# Shaping an antibody interface against a Fis family regulator

The target is a Fis family transcriptional regulator from Neptuniibacter: MNKSDKKLEKALRESLTEVCDIALESVAGFQWITHRVDFKRFPDSLRIVAVFATDDDISHAKSHREDLYLQSLITDKLTSAGIKLKKPEKQIFLDSEQACDLQCEGDWNRKLLRY

The starting antibody Fv has a heavy chain (HC) and a light chain (LC), each numbered sequentially: VH: QVQLTESGPGLVAPSQSLSITCTVSGFSLKDYHVHWVRQPPGKGLEWLVVIWLDDDTDYNSALKSRLSISKDNSKSQVFLKMNSLQTDDTAMYYCARFPPMDYWGQGTTLTVSS VL: DIELTQSPATLSVTPGDSVSLSCRASQSVSKYLHWYQQKSHESPRLLIKYASTRESGIPSRFSGSGSGTDFTLSINSVETEDFGMYFCQQGYGTTYTFGGGTKLEIK

All structures and outcomes here are computed predictions, not laboratory measurements.

## The light chain near target D57 and H60

The first trial makes LC Y32R in CDR-L1, and predicted affinity falls sharply. The tyrosine rests against target A28 and H60 and hydrogen-bonds to target D57. Arginine could in principle pair with that aspartate, but the variant has no reliable pose. The starting design remains the template, the best design so far, on which each trial builds.

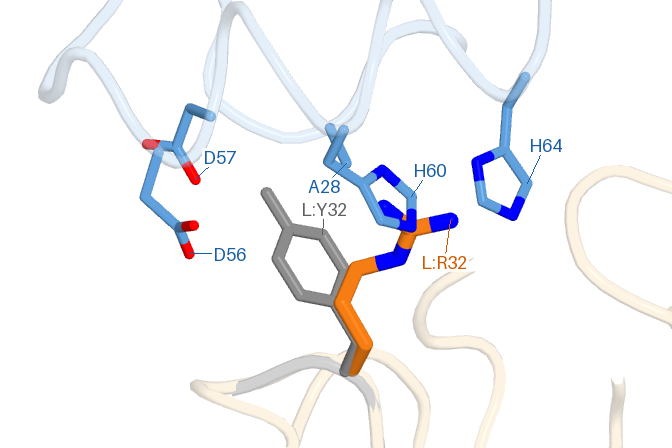
LC Y32R laid onto the template's pose near target A28, D57 and H60, with the old side chain gray, the new one orange and target residues blue. Dashes in these pictures mark polar contacts in a single prediction; some don't hold up in repeat predictions, and the text doesn't count them.

Leucine at the same position, LC Y32L, ranks worse than the template. Its placement is also uncertain. Leucine is hydrophobic but has neither a flat ring nor a hydroxyl for target D57, suggesting that hydrophobicity alone is not enough here.

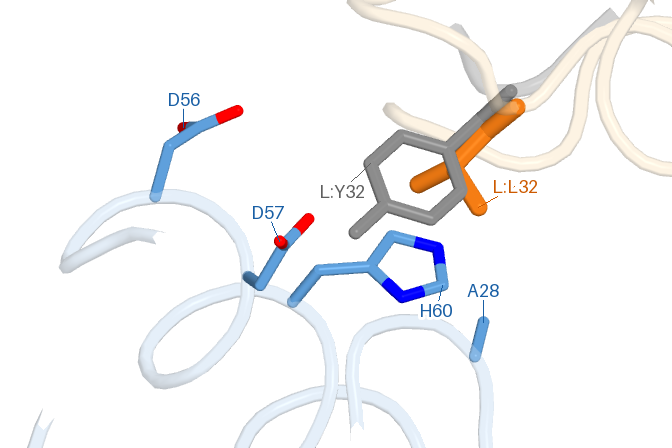
LC Y32L laid onto the template's pose, beside target A28, D57 and H60.

Pairing HC L53I with LC G91E is predicted to weaken binding. In the template, HC L53 touches target L68 and Y69, while the LC G91 backbone hydrogen-bonds to target H60 and H64. Glutamate may crowd that close approach, but without a dependable pose or separate tests, neither mutation can be blamed.

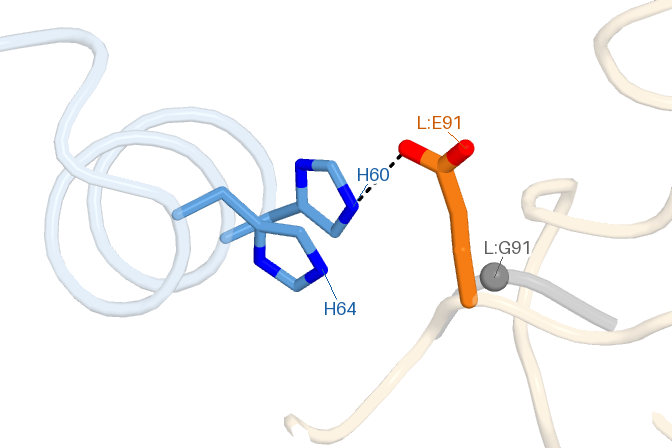
LC G91E with target H60 and H64.

## The heavy-chain loops

With HC D31I in CDR-H1, predicted affinity rises substantially. The aspartate only grazes target Y69, whereas isoleucine lies along the target helix against Y69, S72, L73 and D76. A branched hydrocarbon plausibly suits this partly hydrophobic patch, and it removes a negative charge near target D76.

Elsewhere, HC P99 meets target Y69 and LC Y50 bonds to the backbone of target S26, although HC H33 and LC Y96 lose their hydrogen bonds to target H64. This design becomes the template.

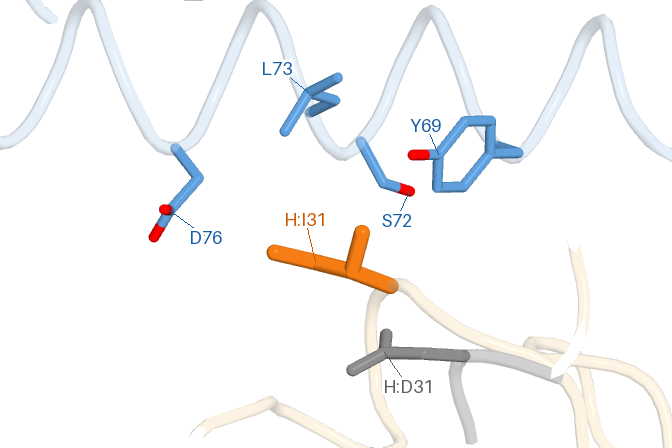
HC D31I with target Y69, S72, L73 and D76.

HC D56V in CDR-H2 leaves predicted affinity about level. A salt bridge to target R65 gives way to nonpolar contact with the same arginine, so the charge pair appears replaceable. The template keeps its aspartate.

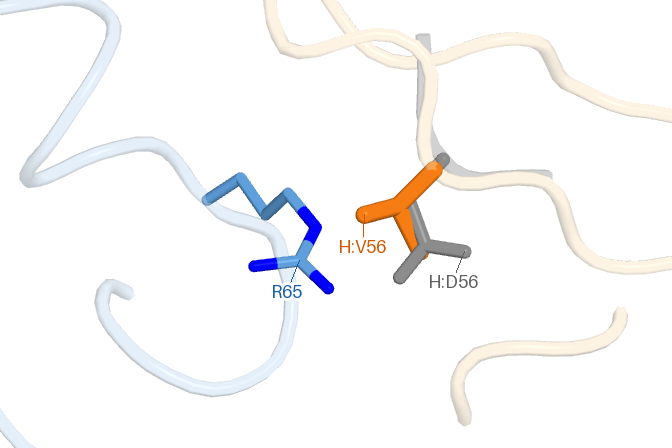
HC D56V beside target R65.

The next trial combines HC Y32K and HC L53H, and scores far below the template. It removes a tyrosine that both touches and hydrogen-bonds to target Y69, along with a leucine against target L68 and Y69. More polar replacements may suit this surface poorly, though no trustworthy pose emerges to show how.

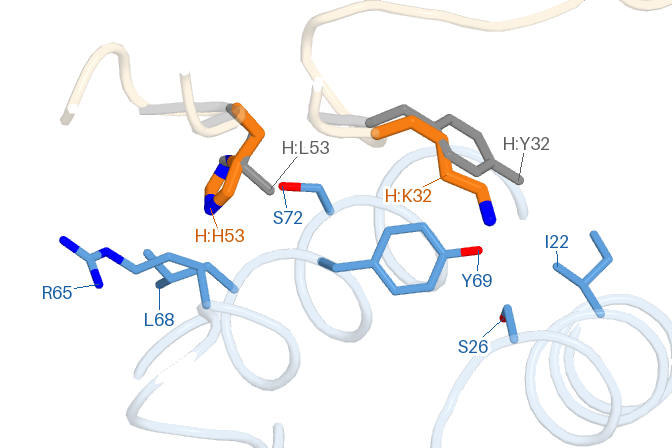
HC Y32K and HC L53H laid onto the template's pose, near target R65, L68 and Y69.

In CDR-H3, HC P100Y ranks worse. Both residues contact target S26, and the light chain gains contacts with target E25 and H60. However, HC I31 loses target S72, L73 and D76. Replacing a compact, rigid proline with a large ring may shift the binder away from that helix.

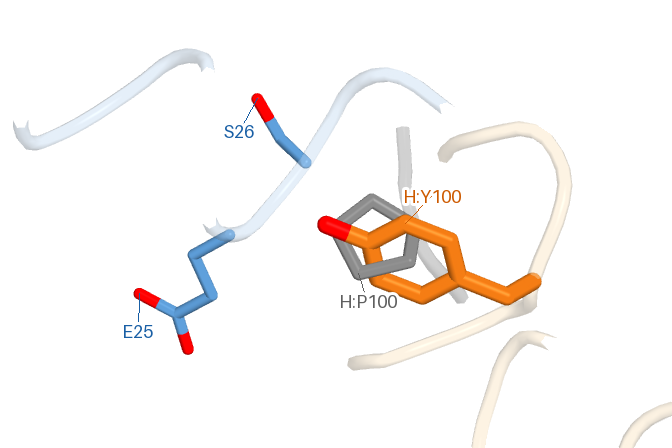
HC P100Y with target E25 and S26.

## Positions 31 and 32 in CDR-H1 and CDR-L1

Together, HC I31Q and LC G93R lower predicted affinity. Glutamine trades isoleucine's broad contact for a hydrogen bond to target D76, and HC Y32 loses its bond to target Y69. LC R93 keeps the backbone bond that glycine makes to target H64. The contact losses lie on the heavy chain, but the trial does not separate the two mutations.

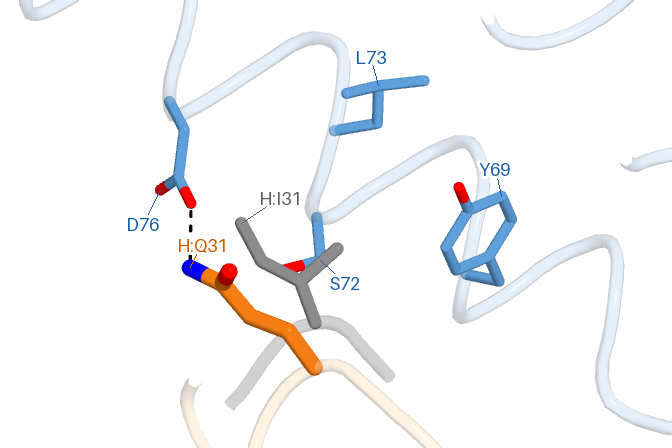
HC I31Q with target Y69, S72, L73 and D76.

LC Y32S is predicted to weaken binding greatly. Serine only brushes target H60 and gives up target A28 and D57. The neighboring salt bridge from LC K31 to target D57 also disappears, as do some heavy-chain contacts. A hydroxyl on so short a side chain apparently cannot stand in for tyrosine's.

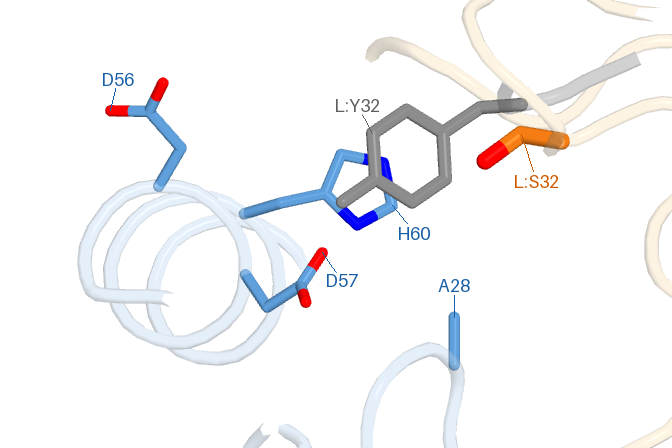
LC Y32S with target A28, D57 and H60.

HC I31R scores below the template. Arginine still lies against target Y69, S72 and D76 and adds a salt bridge to the last. Yet it misses target L73, and the bond from HC Y32 to target Y69 is lost again. The new charge pair seems not to repay those losses.

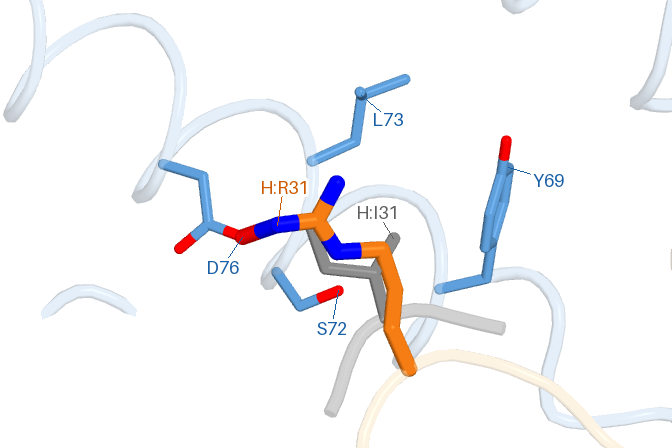
HC I31R with target Y69, S72, L73 and D76.

LC Y32L returns, now on the template carrying HC I31, and predicted affinity falls again. This time there is a pose to read: leucine makes only glancing contact with target A28, leaving target H60 and D57 behind. As with serine, LC K31 loses its salt bridge, which suggests that the tyrosine helps hold its neighbor against the target.

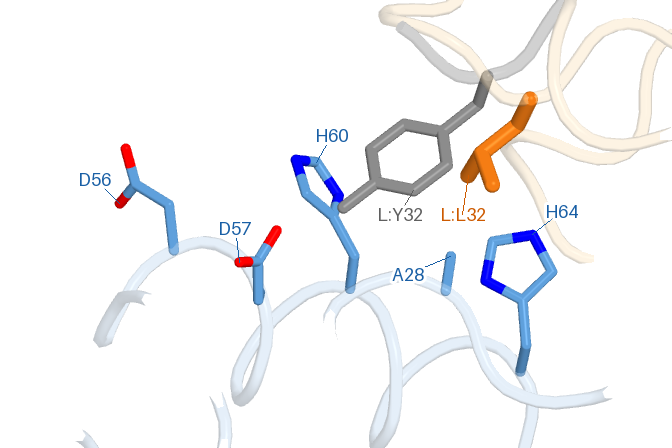
LC Y32L with target A28, D57 and H60.

The same substitution on the other chain, HC Y32L, ranks worse. Tyrosine leans on target Y69 and hydrogen-bonds to it, while leucine finds no lasting contact. HC I31 also slips off target L73 and D76, so these adjacent residues probably work as a unit.

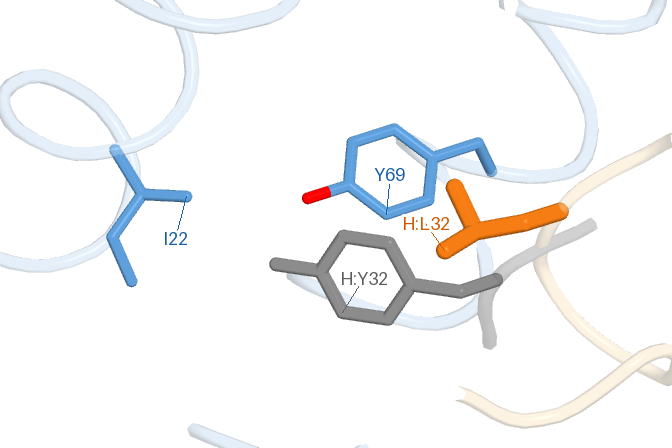
HC Y32L with target I22 and Y69.

## Around target H64, R65 and the adjoining helix

HC F98Y in CDR-H3 is predicted to strengthen binding markedly. Phenylalanine hardly reaches target H64 and E66, but tyrosine settles against both and hydrogen-bonds to the glutamate. The added hydroxyl, a good donor for a carboxylate, likely anchors the ring. LC Y96 also regains its bond to target H64, and HC H33 bonds to the backbone of target R65. The mutation joins the template.

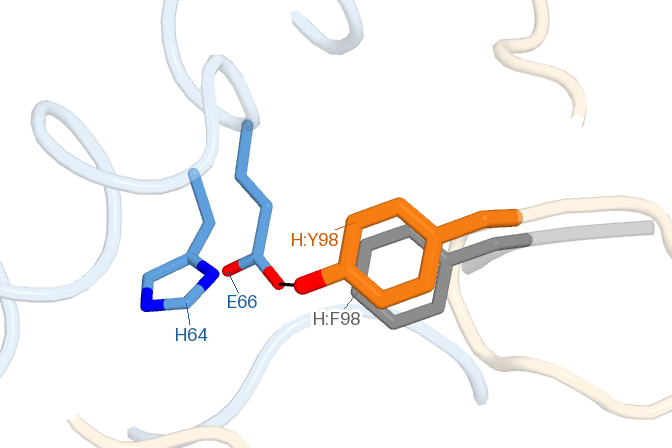
HC F98Y with target H64 and E66.

In CDR-H2, HC W52Y plus HC L53I scores above the template. Tyrosine keeps tryptophan's contact with target R65 but not H64, and isoleucine keeps leucine's contact with target L68 but not Y69. These reduced contacts do not explain the gain, and neither mutation can take sole credit. Both are carried forward.

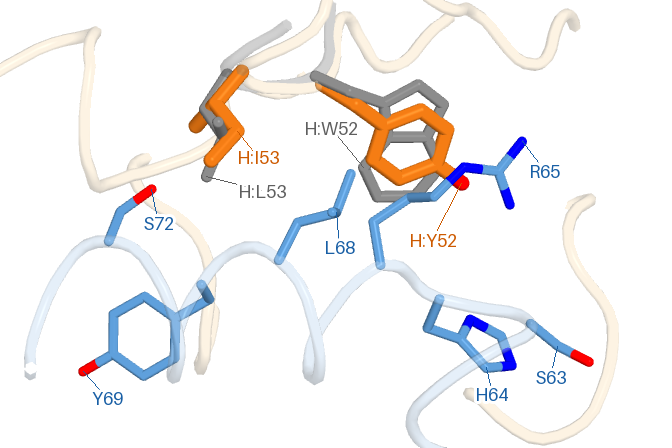
HC W52Y and HC L53I with target H64, R65, L68 and Y69.

With HC I31Y, predicted affinity falls steeply. Tyrosine covers the same helical patch as isoleucine and adds a hydrogen bond to target D76. Around it, though, HC K30 loses its backbone bond to target S72, HC Y32 its bond to target Y69, and HC Y98 its contact with target H64. The larger ring may fit only by displacing its neighbors.

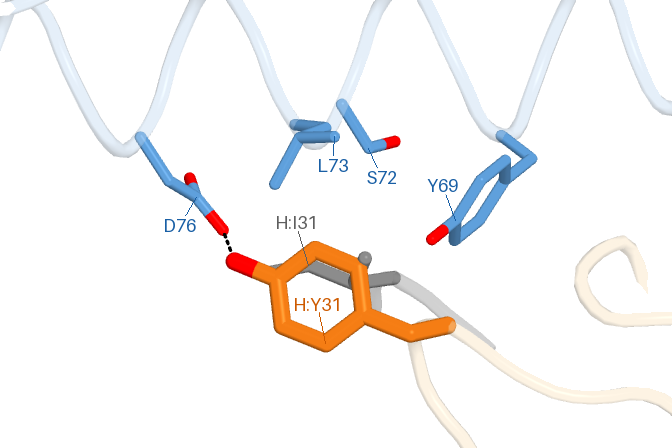
HC I31Y with target Y69, S72, L73 and D76.

Combining HC Y98E with HC P100Y ranks far worse. The original residues contact target H64, E66 and S26, and the variant cannot be placed with confidence. Glutamate would bring a negative charge toward target E66, and HC P100Y is unfavorable alone on an earlier template, so both may contribute.

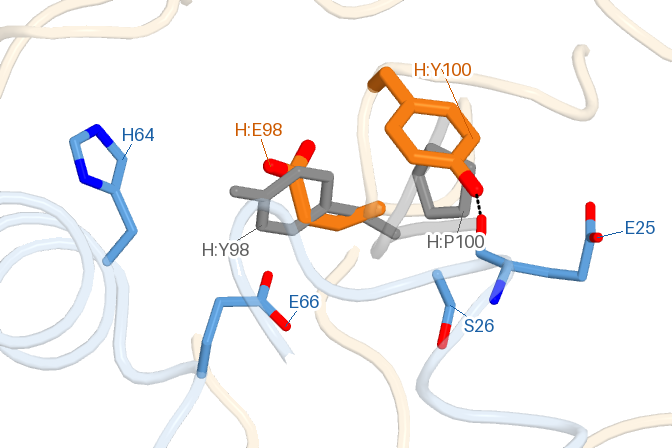
HC Y98E and HC P100Y with target E25, S26, H64 and E66.

HC Y52F with LC Y92F makes little difference to predicted affinity. HC F52 still rests on target R65, and LC F92 retains the backbone hydrogen bond to target H64. Neither contact seems to need a hydroxyl. The template is unchanged.

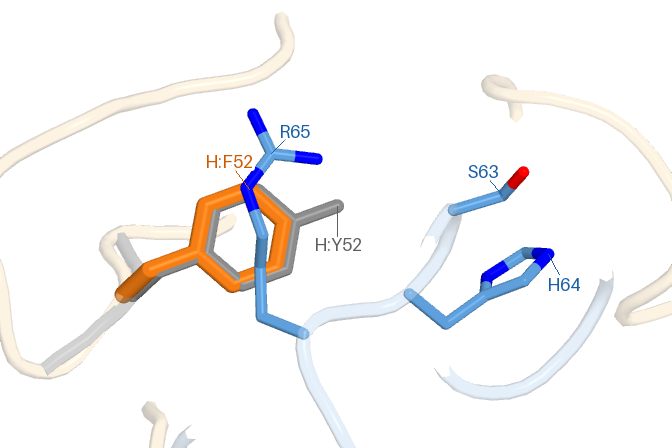
HC Y52F with target S63, H64 and R65.

## The whole interface

The best design carries HC D31I, W52Y, L53I and F98Y with the original light chain, and ranks far better than the start: VH: QVQLTESGPGLVAPSQSLSITCTVSGFSLKIYHVHWVRQPPGKGLEWLVVIYIDDDTDYNSALKSRLSISKDNSKSQVFLKMNSLQTDDTAMYYCARYPPMDYWGQGTTLTVSS VL: DIELTQSPATLSVTPGDSVSLSCRASQSVSKYLHWYQQKSHESPRLLIKYASTRESGIPSRFSGSGSGTDFTLSINSVETEDFGMYFCQQGYGTTYTFGGGTKLEIK

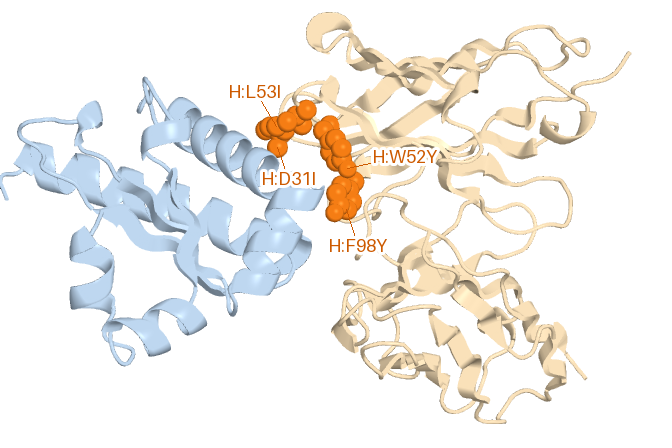
The final complex, with the target pale blue, the binder pale orange and side chains that differ from the start as orange spheres.

Against the target helix bearing Y69 and L73, the predictions favor a medium-sized hydrophobic residue, isoleucine, at HC 31, supported by tyrosine at HC 32. They also favor tyrosines at HC 98 and LC 32, where the ring meets a target histidine and the hydroxyl can reach a carboxylate, target E66 or D57 respectively. Near target R65 and L68, the preferred pairing is a single aromatic ring at HC 52 with isoleucine at HC 53, while HC 56 accepts aspartate or valine.

The predictions disfavor replacing either Y32, putting tyrosine in place of HC P100, and the tested pairs with glutamate at HC 98 or LC 91. They also argue against reaching for target D76 from HC 31: every variant that gains that polar bond loses the one between HC Y32 and target Y69, and ranks below its template.